A methionine near the N-terminus, set in a helix beside an arginine, gave a hydrophobic feature to an otherwise highly charged site on adenine phosphoribosyltransferase from Gammaproteobacteria. This enzyme was the target of a 67-residue minibinder. All structures were computed, and every effect was inferred by comparing modelled interfaces rather than by measurement.

Target sequence: MTHNVAADMRGNYIARRITPVANFPKPGITFRDITPALQDPRALRNSIDLFAERYDNMGLTQIVAIEARGFIFSAALADRLGIGLTLIRKAGKLPREVFSTSYTLEYGDDILELHKDSLKARDKIIIMDDMLATGGTMKAAVELVRNSPATIMEAAFVCELLYLGGRKEMDKIGINSYAICAFDE

Starting binder sequence: NPHIEIMKDMTYIQRLRYLQGVEKAMFAEEKAQRGDGEETDDELMDRIVDASMDMLDELREQDRARQ

Co-folded model of the target and the binder:
Amino acid sequence: MTHNVAADMRGNYIARRITPVANFPKPGITFRDITPALQDPRALRNSIDLFAERYDNMGLTQIVAIEARGFIFSAALADRLGIGLTLIRKAGKLPREVFSTSYTLEYGDDILELHKDSLKARDKIIIMDDMLATGGTMKAAVELVRNSPATIMEAAFVCELLYLGGRKEMDKIGINSYAICAFDE
Amino acid sequence: NPHIEIMKDMTYIQRLRYLQGVEKAMFAEEKAQRGDGEETDDELMDRIVDASMDMLDELREQDRARQ
């Protein structure tokens, strides 16, 4: 029935432009491809508008973006809110001293890194990615940021795959999750 | 368009919040008045979002003209 947690027409507008791709990247996986939403200028603007409406009054100082698809929405939102952008990248990409962690994907592990000097005690941040699936990537990002004294206000996503339980995993570590839309299948 | 007059002195974020209410009302009104047609609920929702974005575009043009 419902497959959209935002429960408004703008979230539905975006959800209708996210395409399921069967057996990608491997058999048995249904990938949710956001590229049609990125190509539609109104869907893209609606996505950033929804994040901006939610986050405009939270006193955020930085958007923390997870490589690579998290960069797209995070950069647009940071510019819209007039605040900074902090990157979490895969191992070996950041040039200065880093905190490091690891996580399990459906087929492998990646090490994520954050510059040790990125976030201060005054910082109020959200961590953004495109998709909340199992929660593993965001959980690793949260643990990475928790090496710093910053306050994590929320984890934010374009879409959530309800059947994979990522929201419950984020709840277990005390992080509220926001998604523009969701899919229950 | 009375919504444009109401929104002309609002900030962009205020306009977004106002339009959420307008969109819900338009959807309910269009469904209540709709006969047997070919338009699905999804198509109606998209048309309504497109209409509110047209209003935001008009306001952007008016804001530029007033500077």
């Amino acid at each position: 029935m419902t497959h959209n947690v935002a429960a408004d027409m703008r979230g539905n507008y975006i959800a209708r432009r996210i395409t399921p791709v069967a057996n990608f990247p491997k058999p048995g996986i249904t990938f949710r491809d956001i590229t049609p939403a990125l190509q539609d200028p109104r869907a893209l603007r609606n996505s950033i508008d929804l994040f901006a409406e939610r986050y405009d009054n939270m006193g955020l100082t930085q958007i923390v973006a997870i490589e690579a698809r998290g960069f797209i929405f995070s950069a647009a939102l940071a510019d819209r809110l007039g605040i900074g952008l902090t990157l979490i990248r895969k191992a070996g990409k950041l040039p200065r001293e880093v905190f490091s962690t690891s996580y399990t994907l459906e087929y492998g592990d990646d090490i994520l890194e954050l510059h040790k000097d990125s976030l201060k005690a005054r910082d109020k941040i959200i961590i953004m990615d495109d998709m909340l699936a199992t929660g593993g990537t965001m959980k690793a990002a949260v643990e990475l940021v928790r090496n710093s004294p910053a306050t994590i206000m929320e984890a934010a996503f374009v879409c959530e795959l309800l059947y994979l339980g990522g929201r419950k995993e984020m709840d277990k570590i005390g992080i509220n999750s926001y998604a523009i839309c969701a899919f229950d299948e | 368009n009375p919504h444009i007059e109401i929104m002309k002195d609002m900030t962009y974020i205020q306009r977004l919040r106002y339009l959420q209410g307008v969109e819900k009302a338009m959807f309910a009104e269009e469904k209540a008045q709709r006969g047997d047609g070919e338009e699905t609920d999804d198509e109606l929702m998209d048309r309504i979002v497109d209409a509110s974005m047209d209003m935001l575009d008009e306001l952007r043009e008016q804001d530029r003209a007033r500077q």

The binder engaged the site through its second and third helices. Its Phe27, Met45, Ile48 and Val49 surrounded that methionine, target Met9. Aspartates along helix 3 paired with target Arg16, Arg17, Arg42 and Arg45, while the early part of helix 2 lay against target Asp49, Ala52 and Glu53. Each mutant was built on, and compared with, the best design so far, termed the reference.

E23K/M53D was predicted to be tolerated, with little change in binding. Binder Lys23 put a positive charge beside target Arg10, where glutamate had formed a salt bridge. Binder Met53 had rested on target Arg42, Arg45 and Asn46; aspartate still touched Arg42 and hydrogen-bonded to Asn46. Binder Gln20 also gained a hydrogen bond to target Asp8. Gains and losses may have cancelled, and the starting design remained the reference.

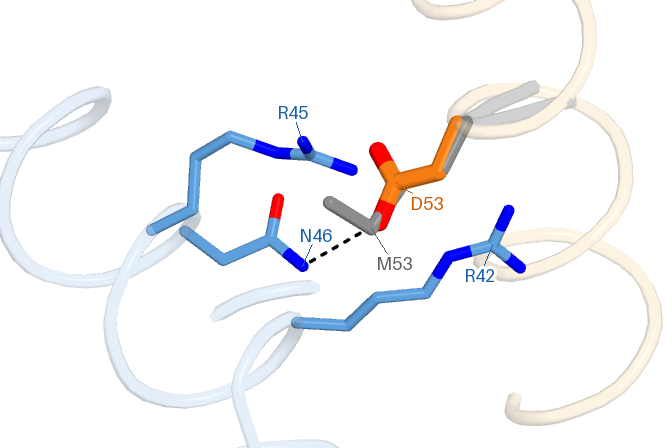
M53D beside target Arg42, Arg45 and Asn46, with the old side chain in gray, the new one in orange and target residues in blue. In every panel, a dashed line is a polar contact in that particular model; the description keeps to bonds found in a majority of the models.

M45Y/D46Y was expected to reduce affinity and was not kept. Both tyrosines found target surface, Tyr45 at Met9 and Arg10, and Tyr46 at Asn12, Tyr13 and Arg16. However, the salt bridges from binder Asp46 to target Arg16 and Arg17 disappeared, as did that from binder Asp42 to Arg16. Aromatic contact, even with a new bridge from binder Arg17 to target Asp56, apparently could not make up for them.

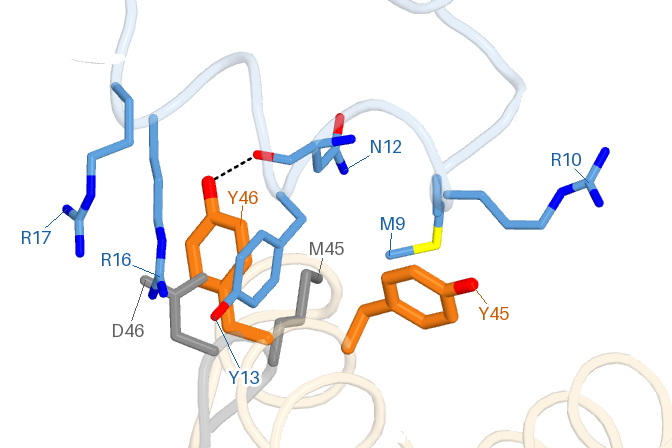
M45Y and D46Y with target Met9, Arg10, Asn12, Tyr13, Arg16 and Arg17.

The K24W mutant was expected to be a stronger binder and became the reference. The lysine in helix 2 had only grazed target Met9, whereas tryptophan settled against it. Binder Glu23 also came into contact with Met9, although binder Met45 left target Asn12. A broad indole ring suits a flexible, sulfur-containing side chain, and better burial of the methionine was the likely benefit.

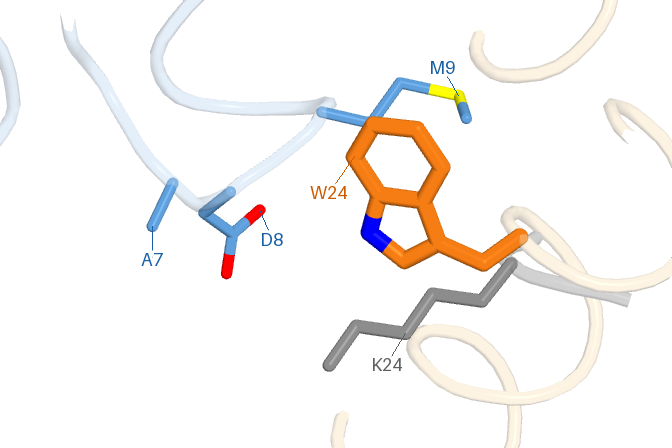
K24W near target Ala7, Asp8 and Met9.

L16E/R60A was predicted to diminish binding severely and was discarded. No reliable complex emerged, so new contacts could not be assigned. Binder Leu16 had lain against target Asp49, with a backbone hydrogen bond to target Arg10, and glutamate there would bring like charges together. That seemed a likelier cause than removing binder Arg60 from its repulsive position near target Arg45, but the replacements were not separated.

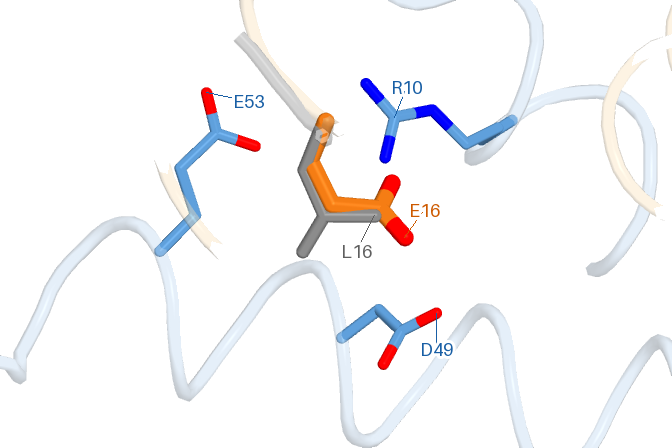
L16E overlaid on the reference pose, with target Arg10, Asp49 and Glu53.

D46W/L56D was predicted to be damaging, leaving the reference unchanged. Binder Trp46 covered target Tyr13, Arg16 and Arg17 but could not reproduce the aspartate's salt bridges, and binder Asp42 again lost Arg16. Binder Asp56, replacing a leucine at the interface margin, paired with target Arg45 but approached the negative target Asp49. New hydrogen bonds from helix 2 to target Arg80 and Glu53 evidently did not compensate.

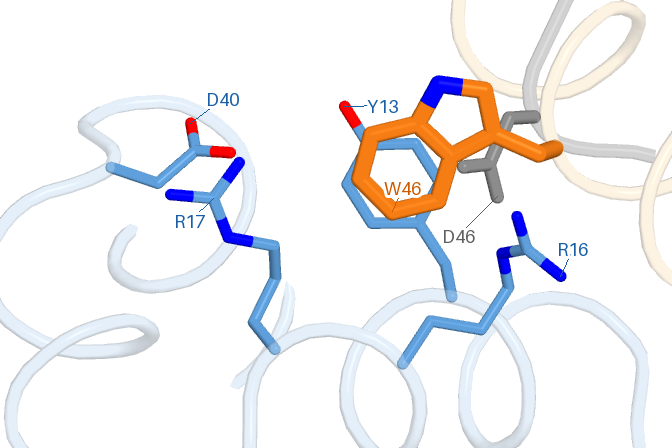
D46W with target Tyr13, Arg16, Arg17 and Asp40.

The E23Y/M53L mutant was expected to be a much weaker binder and was set aside. It gave no dependable pose. Tyrosine removed the charge with which binder Glu23 had paired with target Arg10, while the shorter, branched leucine may have fitted poorly across target Arg42, Arg45 and Asn46. Either replacement could have been responsible.

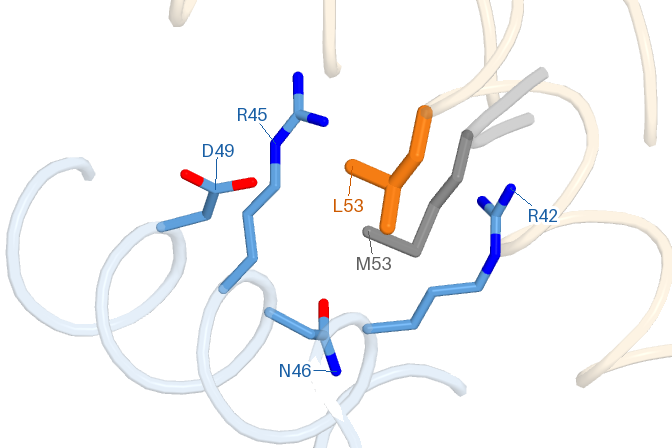
M53L beside target Arg42, Arg45, Asn46 and Asp49.

L16V/D42E was predicted to leave affinity essentially unchanged and was not adopted. Binder Val16 still met target Asp49, though without the backbone hydrogen bond to target Arg10. Binder Glu42 touched target Arg16 but no longer formed a salt bridge. Both replacements preserved the chemical class of the side chain, which may explain the tolerance.

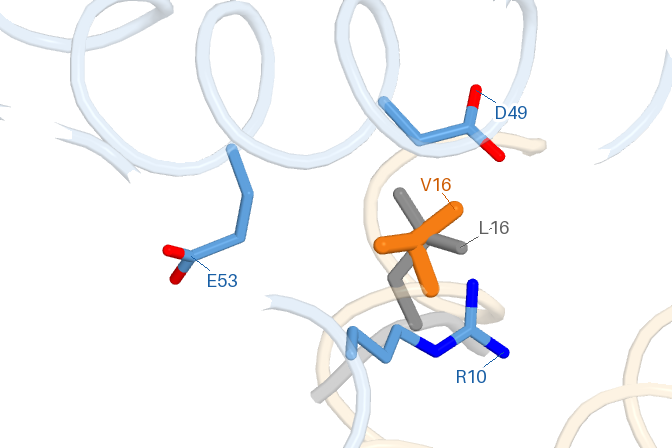
L16V with target Arg10, Asp49 and Glu53.

For M45L/D50N, the prediction was diminished binding, and the reference stood. Binder Leu45 kept contact with target Met9 and added Asn12. Binder Asn50 retained the aspartate's hydrogen bond to target Tyr13 and hydrogen-bonded to target Arg42, but a neutral amide cannot form a salt bridge. The missing charge was the more plausible cause, although neither replacement was examined alone.

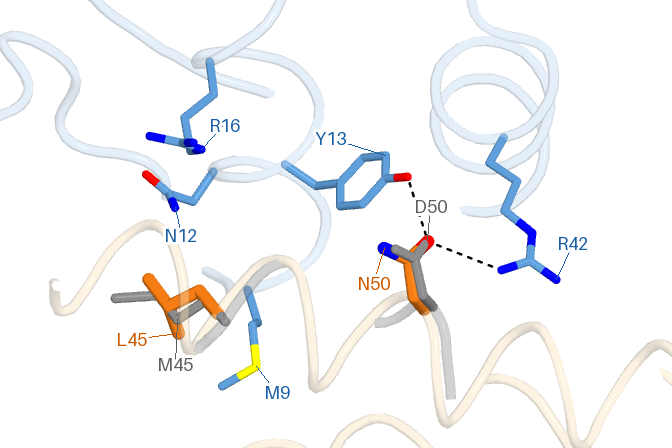
M45L and D50N with target Met9, Asn12, Tyr13, Arg16 and Arg42.

W24S/D57Y was expected to reduce affinity and was not carried forward. Binder Ser24 hydrogen-bonded to the backbone of target Ala6, but both it and binder Glu23 lost contact with target Met9. In helix 3, Tyr57 merely brushed target Arg42 and Arg45, with which aspartate had formed salt bridges. Hydrophobic cover and charge pairing were thus lost together, and both probably mattered.

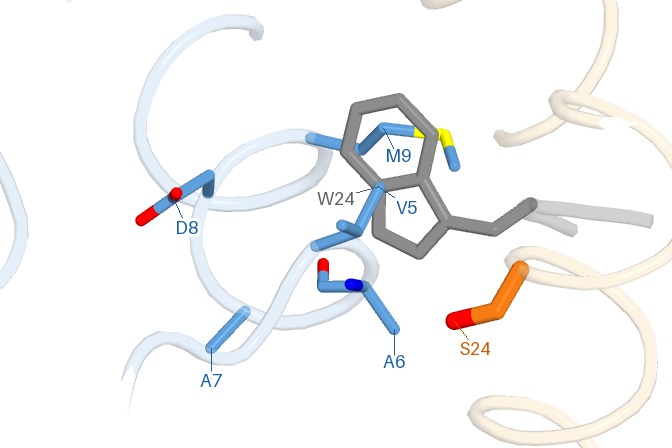
W24S near target Val5, Ala6, Ala7, Asp8 and Met9.

M53D alone was predicted to be highly damaging and was rejected. With aspartate replacing the methionine that spanned target Arg42, Arg45 and Asn46, no convincing binding mode was found. The same replacement had been tolerated alongside E23K in the starting design, so its effect seemed to depend on the surrounding sequence. The contacts did not explain the difference.

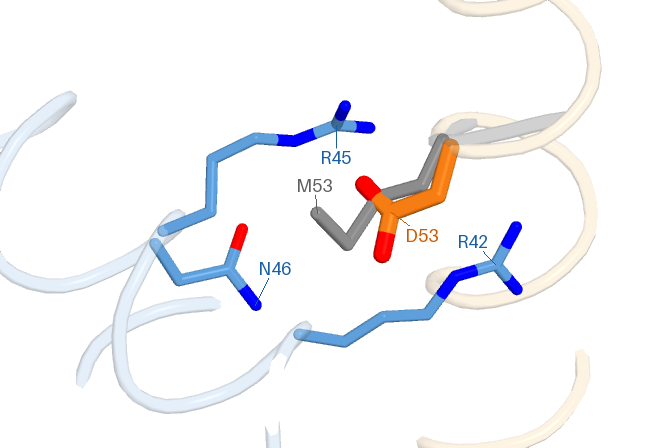
M53D overlaid on the reference pose, with target Arg42, Arg45 and Asn46.

M53W was expected to reduce affinity sharply and was also dropped. The complex could not be modelled reliably. The rigid, fused rings may have been hard to accommodate where methionine had threaded among target Arg42, Arg45 and Asn46, though this remained conjecture.

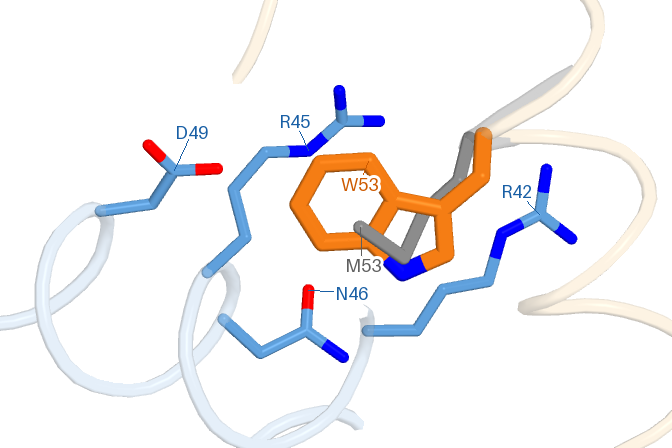
M53W overlaid on the reference pose, with target Arg42, Arg45, Asn46 and Asp49.

L56M was predicted to be neutral for binding and was not retained. Binder Leu56 had scarcely reached target Arg45, and methionine made no persistent contact with the target. Exchanging hydrophobic residues at this peripheral position seemed to matter little.

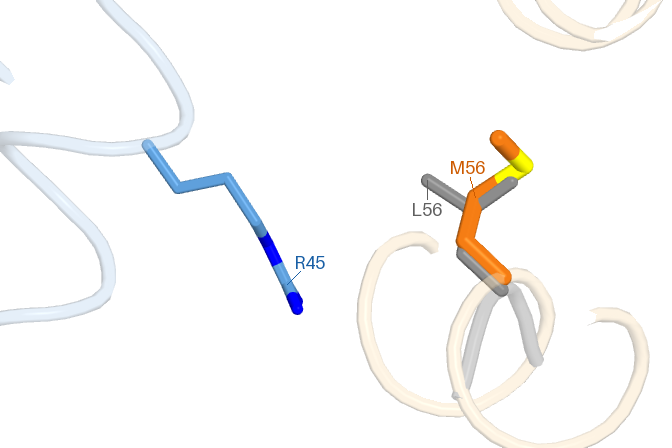
L56M near target Arg45.

The L16D/M45L mutant was expected to be a far weaker binder and was discarded. It yielded no trustworthy pose. Leu45 had previously been compatible with a modelled complex, so suspicion fell on binder Asp16, which would place a carboxylate beside target Asp49. This agreed with the result for glutamate at that position and with the tolerance of uncharged valine.

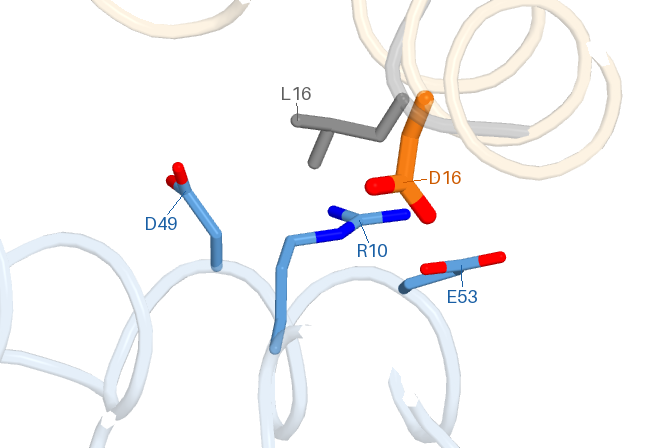
L16D overlaid on the reference pose, with target Arg10, Asp49 and Glu53.

Q20R/M53Y was predicted to boost binding, and this mutant became the reference. Binder Gln20 had hydrogen-bonded to target Asp8; arginine formed salt bridges with both Asp8 and target Glu53. Binder Tyr53 preserved the methionine's contacts with target Arg42, Arg45 and Asn46 and added a hydrogen bond to target Asp49. Its ring could lie along the arginines while its hydroxyl reached the carboxylate. How the gain divided between the replacements was unknown.

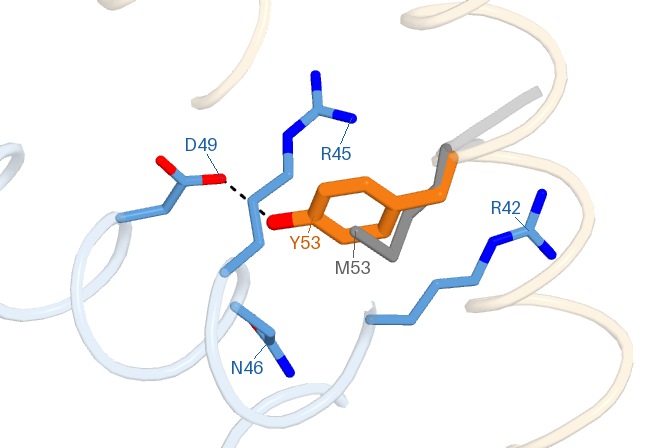
M53Y with target Arg42, Arg45, Asn46 and Asp49.

D50P was predicted to be damaging and was not kept. Proline still touched target Tyr13 and Arg42 but lost the aspartate's hydrogen bonds and salt bridge. Binder Asp42 also lost its salt bridge to target Arg16, and binder Tyr53 left Arg42. Since proline lacks a backbone amide hydrogen, distortion of helix 3 may have spread the damage.

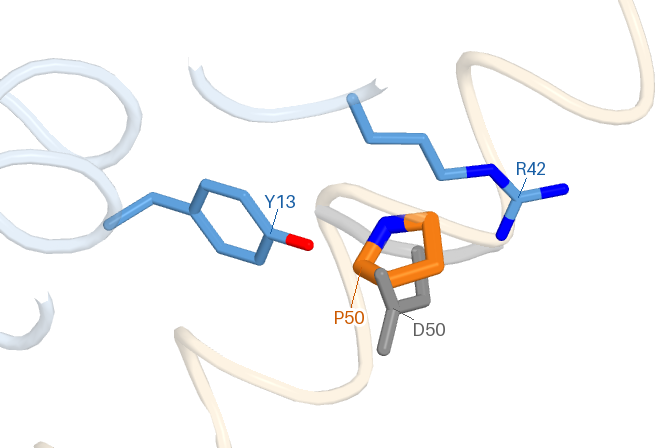
D50P with target Tyr13 and Arg42.

E23M/G35K was expected to enhance affinity and was adopted as the reference. Binder Met23 gave up the glutamate's salt bridge to target Arg10 but stayed against both Met9 and Arg10, and binder Arg20 now also leaned on Arg10. A nonpolar chain plausibly suited the methionine and the aliphatic stem of the arginine. Binder position 35, in a loop, had no lasting target contact before or after, although an indirect contribution from lysine could not be excluded.

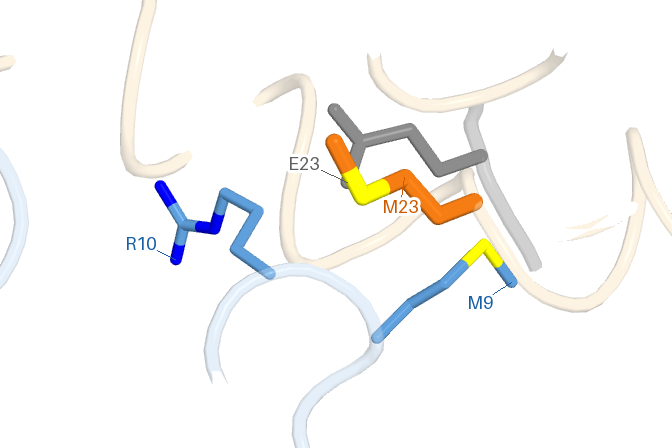
E23M with target Met9 and Arg10.

M23Y/W24P was predicted to diminish binding, so the reference was retained. Binder Tyr23 still lay on target Met9 and Arg10, but Pro24 abandoned the tryptophan's contact with Met9 and may have disturbed helix 2. Consistent with a local shift, binder Arg20 no longer rested on Arg10, and the backbone hydrogen bond from binder Leu16 to Arg10 was lost.

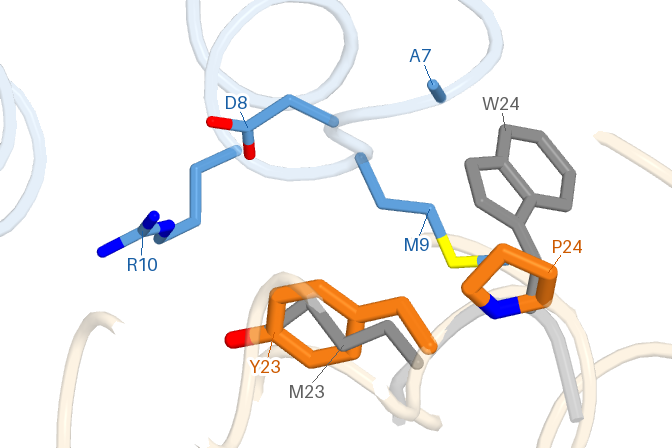
M23Y and W24P near target Ala7, Asp8, Met9 and Arg10.

M23Y/D54S was expected to reduce affinity greatly and was rejected. Binder Tyr23 kept the methionine's contacts and added a hydrogen bond to the backbone of target Met9, but binder Leu16 again lost its bond to target Arg10. Binder Ser54 could not maintain the aspartate's salt bridge to target Arg42, and binder Asp57 lost its bridge to that arginine too. Weakened pairing around Arg42 probably contributed, though tyrosine may have shared the responsibility.

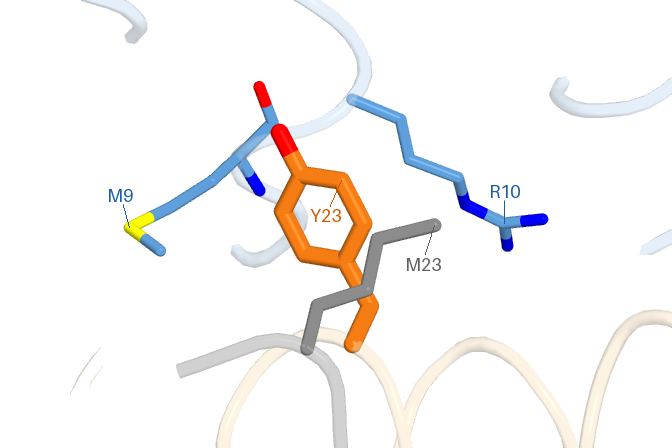
M23Y with target Met9 and Arg10.

The best design overall was Q20R/E23M/K24W/G35K/M53Y. It was expected to be a much stronger binder than the starting design, and its interface was modelled with confidence.

Final binder sequence: NPHIEIMKDMTYIQRLRYLRGVMWAMFAEEKAQRKDGEETDDELMDRIVDASYDMLDELREQDRARQ

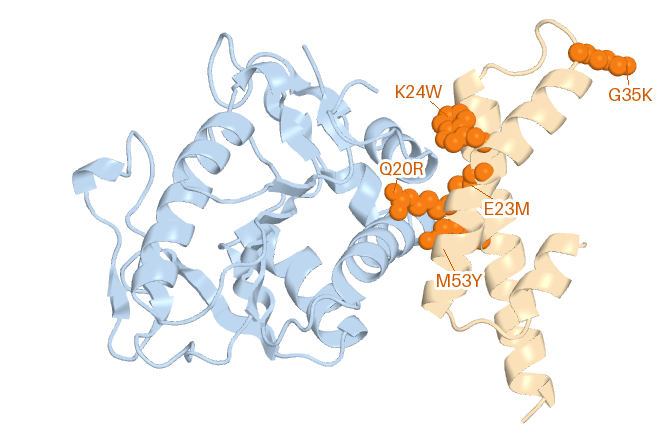
The final complex, with the target in pale blue, the binder in pale orange and side chains differing from the start as orange spheres.

Taken together, the predictions favored a hydrophobic enclosure for target Met9, supplied by binder Met23, Trp24, Phe27, Met45, Ile48 and Val49. Tryptophan at position 24 was the only gain isolated in a single replacement. They also favored an acidic face on helix 3, with binder Asp42 and Asp46 at target Arg16 and Arg17, Asp50 at target Tyr13 and Arg42, and Asp54 and Asp57 at Arg42, the latter also reaching Arg45. Near target Asp49 and Glu53, the preferred binder had an uncharged aliphatic residue at position 16, arginine at 20, and hydrogen-bonding tyrosines at 12 and 53.

The predictions argued against neutralizing binder positions 46, 50, 54 or 57, placing an acid at 16, or putting proline into either contacting helix. Position 53 was selective, with tryptophan, leucine and, in one background, aspartate all appearing in much poorer mutants. Tyrosine at 23 likewise occurred only in poorer mutants, though always with another replacement. Added aromatic contact was favored over the target's methionine, but not where it displaced a carboxylate from the target's arginines.